Q: The target is RNA polymerase sigma-70 factor from Psychroflexus.

Target sequence: MKLINLHRDLERDIQDAQQHSQKAQYRLYKRFAPKMLSVCRIYISDFHHAEDVMSTAFVKVFKNLKQYENKGSFEGWVRRIMVTTAIDFLRQKKRIEFSTDVVEQFETVEMPSINEWSVEELQGLIDELPEGYKVVFTMHVIDDYTHKAIAKTLRISEATSRSQLFKAKRLLKTKLETLRSSSHGQV

Starting nanobody, numbered sequentially: QVQLQESGGGLVQAGGSLRLSCAASGRTEDIFIMGWFRQAPGKEREFVAAVIWETGDTYNADSVKGRFTISRDNAKNTVSLQMNSLKPEDTAVYYCAAREVTFGRSRKYQYWGQGTQVTVSS

Predicted structure:
């Protein structure tokens, strides 16, 4: 029937995938893969590694699908699995190192609103961050993780999470200002 | 099925700019990733840039990073490659390609254009 509600199609696909329907799993995968590849790409600068991580994460989604309790959005639940899988990949490469310096007092970092940044500028600058700064910034600013959740996920202190975010924002502000100064002075 | 048609190739002097376009037609809702590849004479085809069709997120090969910009226009079902600061080594046939979501780890592009020649003179 052409007028089937898209929300009903999603719920049916979830139920069928919970019962191990490969066709339903494929429909869910096809529906969410574009957005979830973009999610993984924020954490992982190599496009092919990002897709490998997304594929691994979807295996976990389908293995744990019965645990989805219909609290919050299904997309949000899938997104959380993408992020944790990306972080696991980065940790396996032993590329994430965090500063041991703890900032006891925050200086406010005044940054332009993230909405004022072009998508290309933001992604390019994030790709240049040290991995520890990149992961904390992305989790907190883009994926709405609390510092408590970041600390648990990354196995660091909340103070370290706050310090990494502060340093990430400061570095991004500097890089953005430098990039825009260069762009204005060039043809 | 998806059909791809490139345009915008030509002859340009080193340091110049050129903009390639790729029009997609047919079942364009099936496109997952669209990209550009190039093949110089006597060389293997190499990846240049890609865009995730639905989100617009992009990736450029290191060899063209900072010089080339891929973008999409969903209203026109087109992908463009803005090529700046062109060098003689950028001389190649440029192919537009598209791939669908596939279950598993295959990254083969299923749809290819016929190619457009870009020649960068000294």

A: All structures and outcomes here are computed predictions, untested by experiment.

Q: With Ile33→Val + Ile52→Met, would the binder hold the target more firmly?

A: No, far less firmly, by prediction. Ile33 in CDR1 and Ile52 in CDR2 both rest on the target's Leu37 and Phe47, and Ile52 also meets Pro34 and Ser38. The mutant has no reliable pose. This largely hydrophobic patch may need a close fit, but neither substitution is isolated.

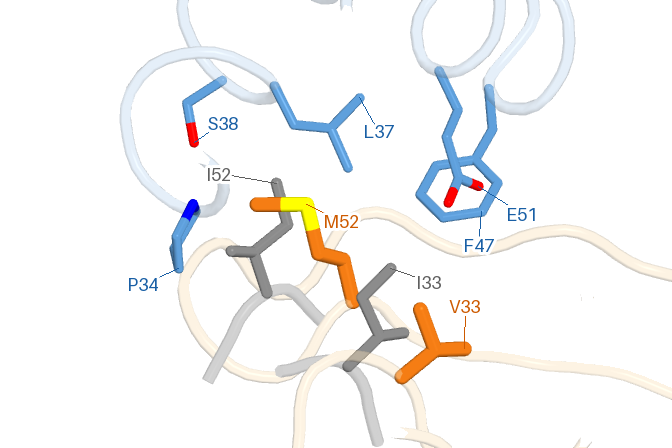
Ile33→Val + Ile52→Met near Pro34, Leu37, Ser38 and Phe47, with old side chains gray, new ones orange and target residues blue. Here and below, any dashes link polar atoms that lie close in one sampled model; a bond that most other predictions lack is treated as absent in the text.

Q: Up, down or flat: how does Tyr59→Leu + Phe103→Gln affect binding?

A: Predicted binding goes sharply down. Tyr59 in CDR2 lies against the target's Phe47, and Phe103 in CDR3 against its Tyr26, Tyr29 and Phe62. With both rings gone, no convincing complex forms, and either loss could be responsible.

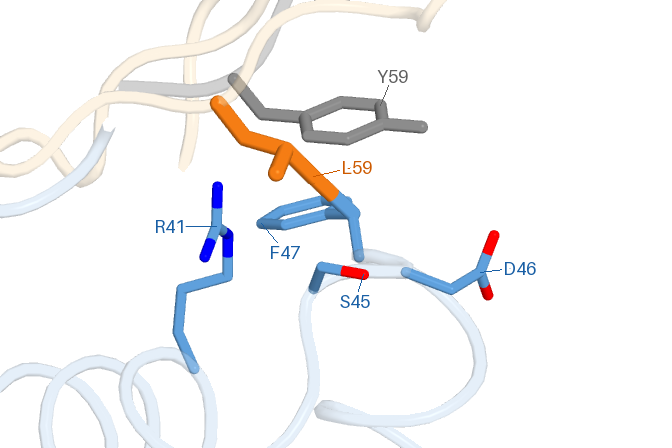
Tyr59→Leu beside the target's Arg41, Ser45, Asp46 and Phe47.

Q: Evaluate the effect of Arg107→Ser on affinity.

A: Predicted affinity decreases. Arg107 in CDR3 forms salt bridges with the target's Glu51 and Asp52, whereas serine only grazes Glu51. A short, neutral side chain seems a poor partner for this acidic pair.

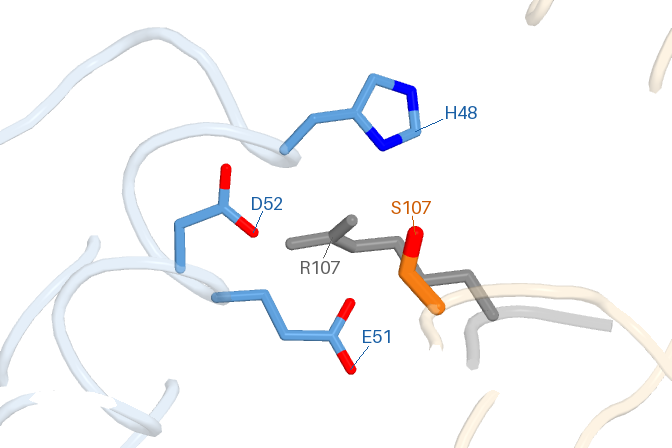
Arg107→Ser beside the target's His48, Glu51 and Asp52.

Q: Does Val101→Pro + Thr102→Gly make the association less stable?

A: Yes, much less stable in the model. In CDR3, Val101 sits against the target's Tyr29, Lys30 and Ala33 and hydrogen-bonds to Tyr26 through its backbone, while Thr102 just brushes Tyr29. The mutant has no dependable pose. Rigid proline beside flexible glycine may reshape the loop.

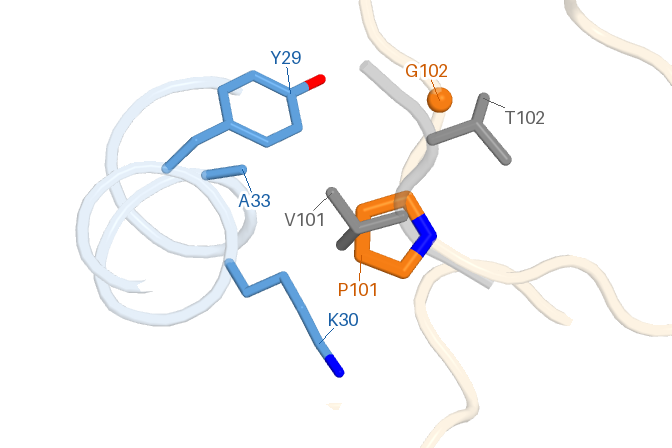
Val101→Pro + Thr102→Gly near the target's Tyr29, Lys30 and Ala33.

Q: Before I order Val101→Pro alone, does it hurt binding?

A: Yes, predicted binding suffers badly. Proline keeps valine's contacts except the target's Ala33. The binder's Ile52 loses Phe47, while its Tyr59 gains Arg41 and its Thr102 gains a backbone hydrogen bond to Tyr29. These small shifts don't explain so large a drop.

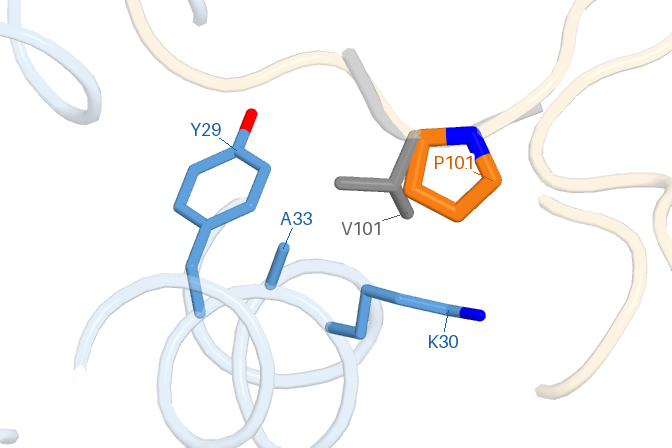
Val101→Pro near the target's Tyr29, Lys30 and Ala33.

Q: Would Val101→Pro + Phe103→Met give me a better binder?

A: No, a roughly equivalent one is predicted, so the starting design remains the current lead. Proline again loses the target's Ala33, while Met103 keeps phenylalanine's three aromatic partners and adds Gln25. Methionine offsets the cost of proline alone, perhaps because its flexible chain accommodates the stiffer loop.

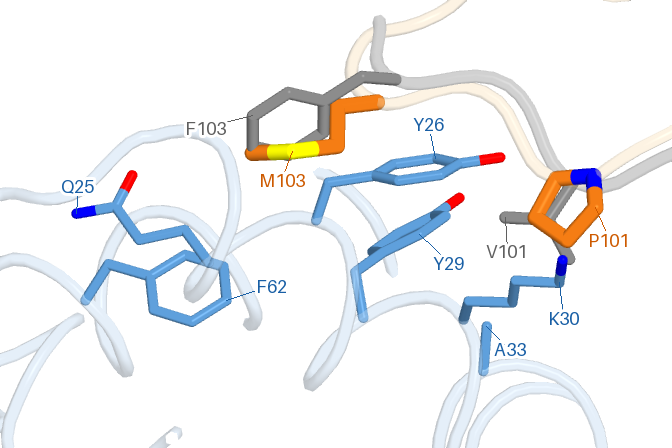
Val101→Pro + Phe103→Met near the target's Gln25, Tyr26, Tyr29, Lys30, Ala33 and Phe62.

Q: Would Asp57→Phe make the binder hold on more firmly?

A: Yes, more firmly in the model, and it becomes the current lead. Asp57 in CDR2 offers only a hydrogen bond to the target's Ser38. Phenylalanine nestles against Ser38, Ile42, Val119, Leu122 and Gln123, probably burying hydrophobic surface that aspartate leaves unused. The binder's Thr58 also gains backbone hydrogen bonds to Arg41 and Gln123, and its Arg107 a hydrogen bond to His48.

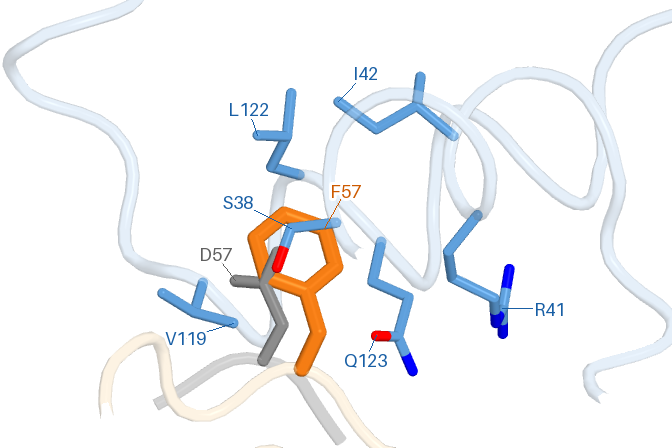
Asp57→Phe among the target's Ser38, Arg41, Ile42, Val119, Leu122 and Gln123.

Q: Is binding up, down or flat with Arg99→Phe?

A: Far down, by prediction. Arg99 in CDR3 forms a salt bridge with the target's Glu51, which an uncharged ring cannot replace. The mutant has no credible pose, suggesting that this charge pair helps anchor the binder.

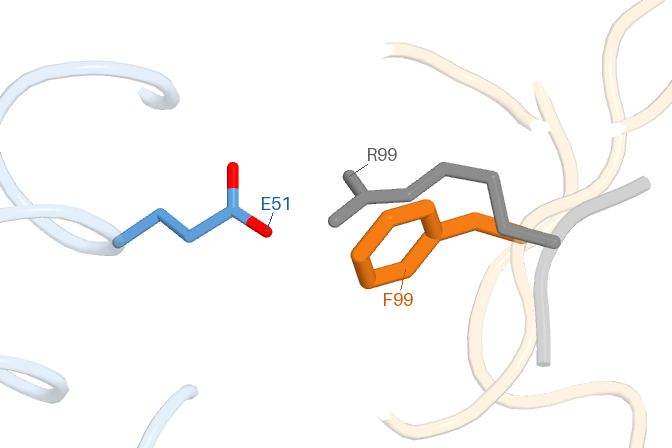
Arg99→Phe beside the target's Glu51.

Q: What does Thr55→Trp do to affinity?

A: Predicted affinity falls steeply. Thr55 in CDR2 fits against the target's Ser38 and hydrogen-bonds to it. Tryptophan yields no reliable complex, plausibly because it lacks the hydroxyl and is too bulky so near the helix.

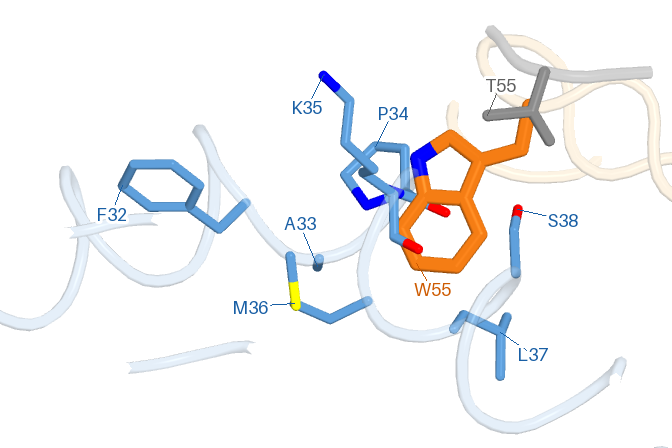
Thr55→Trp, laid onto the earlier design's pose, beside the target's Pro34, Lys35, Leu37 and Ser38.

Q: Does Ile52→Phe + Arg99→Lys destabilize the association?

A: Yes, greatly, in the model. Phe52 keeps the target's Leu37 and Ser38 but trades Pro34 for Arg41 and Phe47. Lys99 preserves the salt bridge to Glu51, yet the binder's Arg107 loses its own, along with its bond to His48. That disruption may outweigh the contacts gained, though either substitution could cause it.

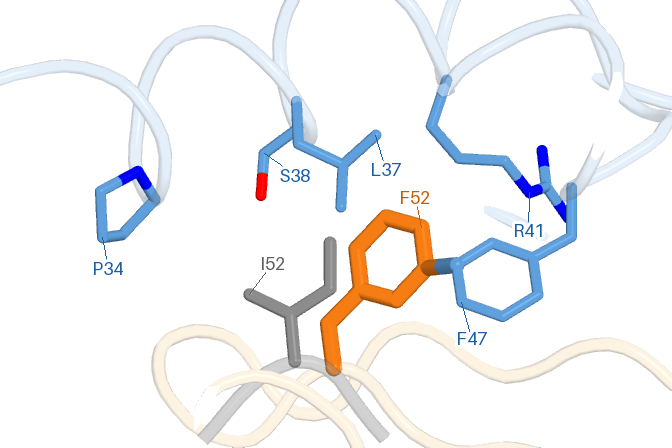
Ile52→Phe among the target's Pro34, Leu37, Ser38, Arg41 and Phe47.

Q: If I order Thr58→Gln + Phe103→Met, will binding suffer?

A: No, the pair is predicted to help, and both join Phe57 in the current lead. Gln58 in CDR2 keeps the backbone hydrogen bonds to the target's Arg41 and Gln123 but loses threonine's side-chain bond to Gln123. Met103 touches Tyr26, where phenylalanine in the previous lead also meets Tyr29. The contacts don't explain the gain, and neither substitution can be credited alone.

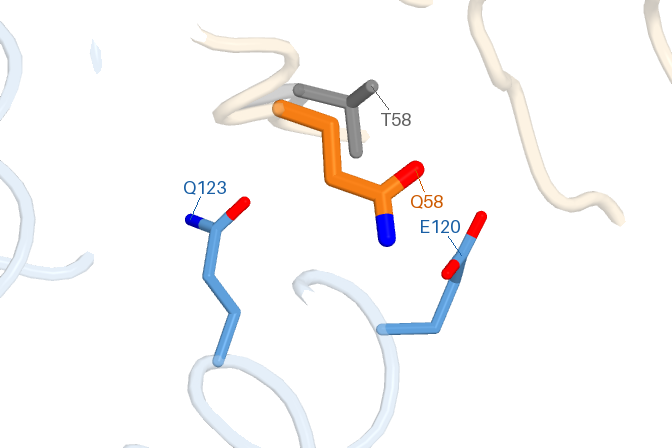
Thr58→Gln near the target's Glu120 and Gln123.

Q: Would ordering Phe32→Gly get me a better binder?

A: No, a far worse one is predicted. Phe32 in CDR1 covers the target's Ala33, Pro34 and Leu37, while glycine makes no lasting contact. The binder's Val101 shifts onto Pro34 and Leu37, abandoning Tyr26, Tyr29 and Lys30. The ring apparently both covers the patch and keeps CDR3 in place.

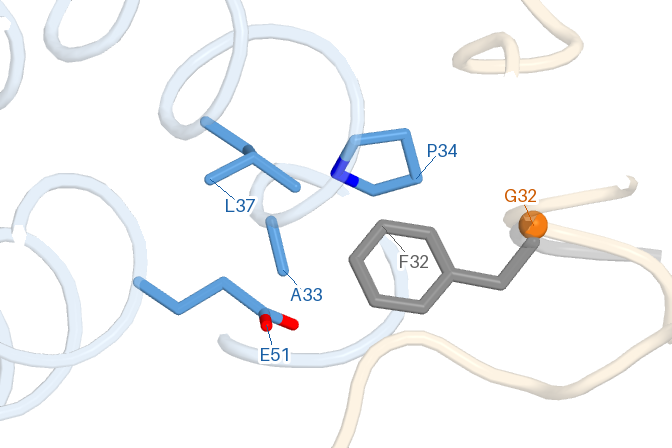
Phe32→Gly near the target's Ala33, Pro34 and Leu37.

Q: Would the binder grip more firmly with Thr55→Ile + Tyr59→Trp?

A: No, the modelled grip is much weaker, with no trustworthy pose. Isoleucine lacks the hydroxyl that Thr55 offers the target's Ser38, and tryptophan may crowd Ser45, Asp46 and Phe47, where Tyr59 rests. Either could be the cause.

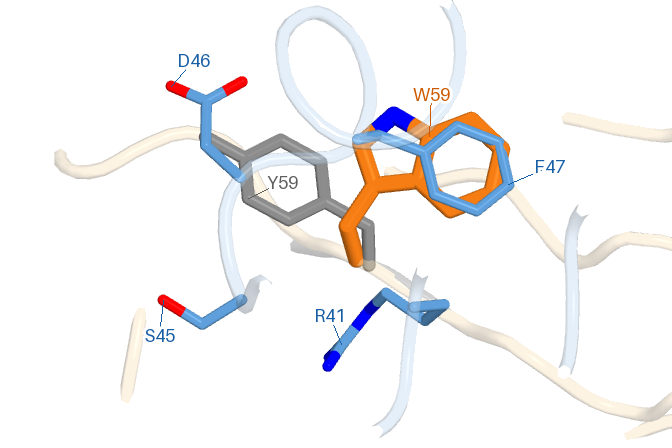
Tyr59→Trp, laid onto the earlier design's pose, near the target's Arg41, Ser45, Asp46 and Phe47.

Q: Up, down or flat for Gln58→Ser?

A: Up, by prediction, and serine enters the current lead. It keeps both backbone hydrogen bonds and restores a side-chain bond to the target's Gln123. A short hydroxyl side chain seems to suit that partner, as the original threonine makes the same bond.

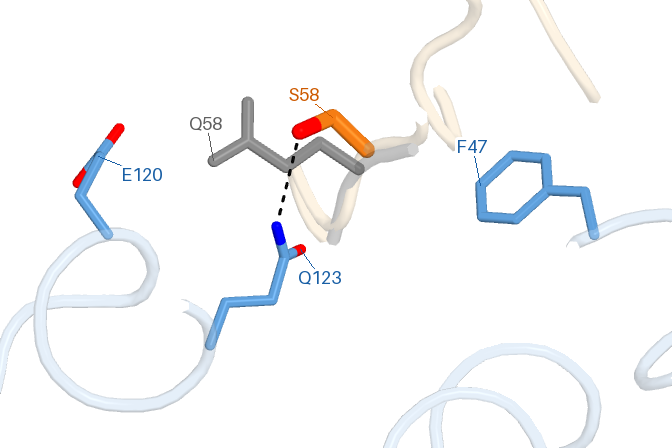
Gln58→Ser with the target's Phe47, Glu120 and Gln123.

Q: How does Val101→Pro affect the current lead's affinity?

A: Predicted affinity hardly changes, so valine stays. Proline keeps the contacts with the target's Tyr26, Tyr29 and Lys30, while the binder's Thr102 gains a backbone bond to Tyr29 and its Met103 reaches Phe62. Again, proline appears tolerable alongside Met103, though costly alongside Phe103.

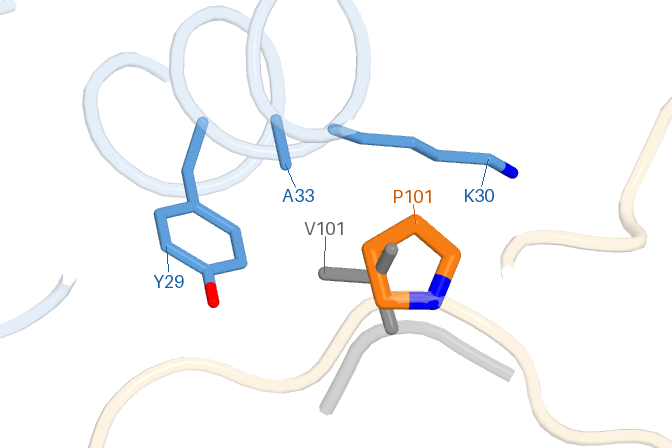
Val101→Pro beside the target's Tyr29, Lys30 and Ala33.

Q: Is the association less stable with Gly56→Asp + Arg107→Phe?

A: Yes, it is predicted to be less stable. Position 56 in CDR2 only skims the target's Val119 with either residue. Phe107 leans on His48 and Glu51 but gives up the salt bridges to Glu51 and Asp52. Lost charge pairing would fit the Ser107 result, though Asp56 may contribute.

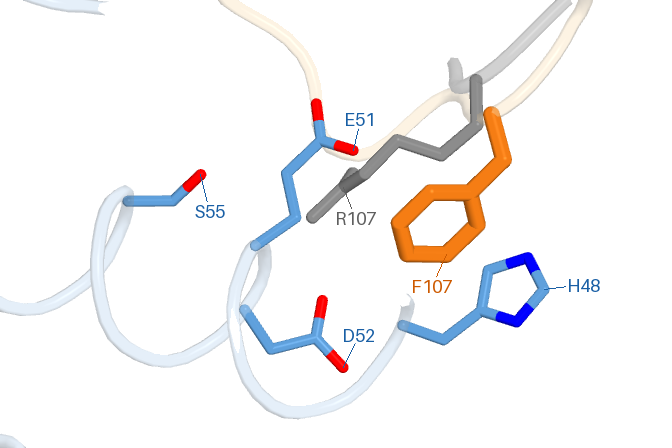
Arg107→Phe near the target's His48, Glu51, Asp52 and Ser55.

Q: Which design comes out best?

A: The one carrying Asp57→Phe + Thr58→Ser + Phe103→Met. It is predicted to bind far better than the starting design, with a confidently modelled interface.

Final sequence: QVQLQESGGGLVQAGGSLRLSCAASGRTEDIFIMGWFRQAPGKEREFVAAVIWETGFSYNADSVKGRFTISRDNAKNTVSLQMNSLKPEDTAVYYCAAREVTMGRSRKYQYWGQGTQVTVSS

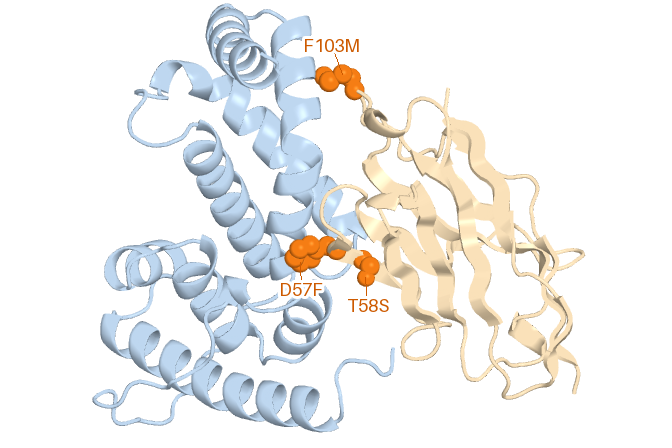
The final complex, with the target pale blue, the binder pale orange and side chains that differ from the start as orange spheres.

Q: What does this target want from a binder?

A: The predictions favor hydrophobic cover on its helices: the binder's Phe32 and Ile52 around the target's Pro34 and Leu37, and Phe57 reaching Ile42, Val119 and Leu122. They favor small hydroxyl side chains at binder positions 55 and 58, facing Ser38 and Gln123, and arginines at 99 and 107, facing the acidic patch of Glu51 and Asp52. The best design also keeps the binder's Tyr59 against Phe47, with its Val101 and Met103 by Tyr26.

They disfavor removing either positive charge, stripping the ring from position 32, putting bulk at 55, and pairing Pro101 with Phe103. Replacements at 33, 52 and 59 fare poorly too, but appear only in double mutants, so their individual costs remain uncertain.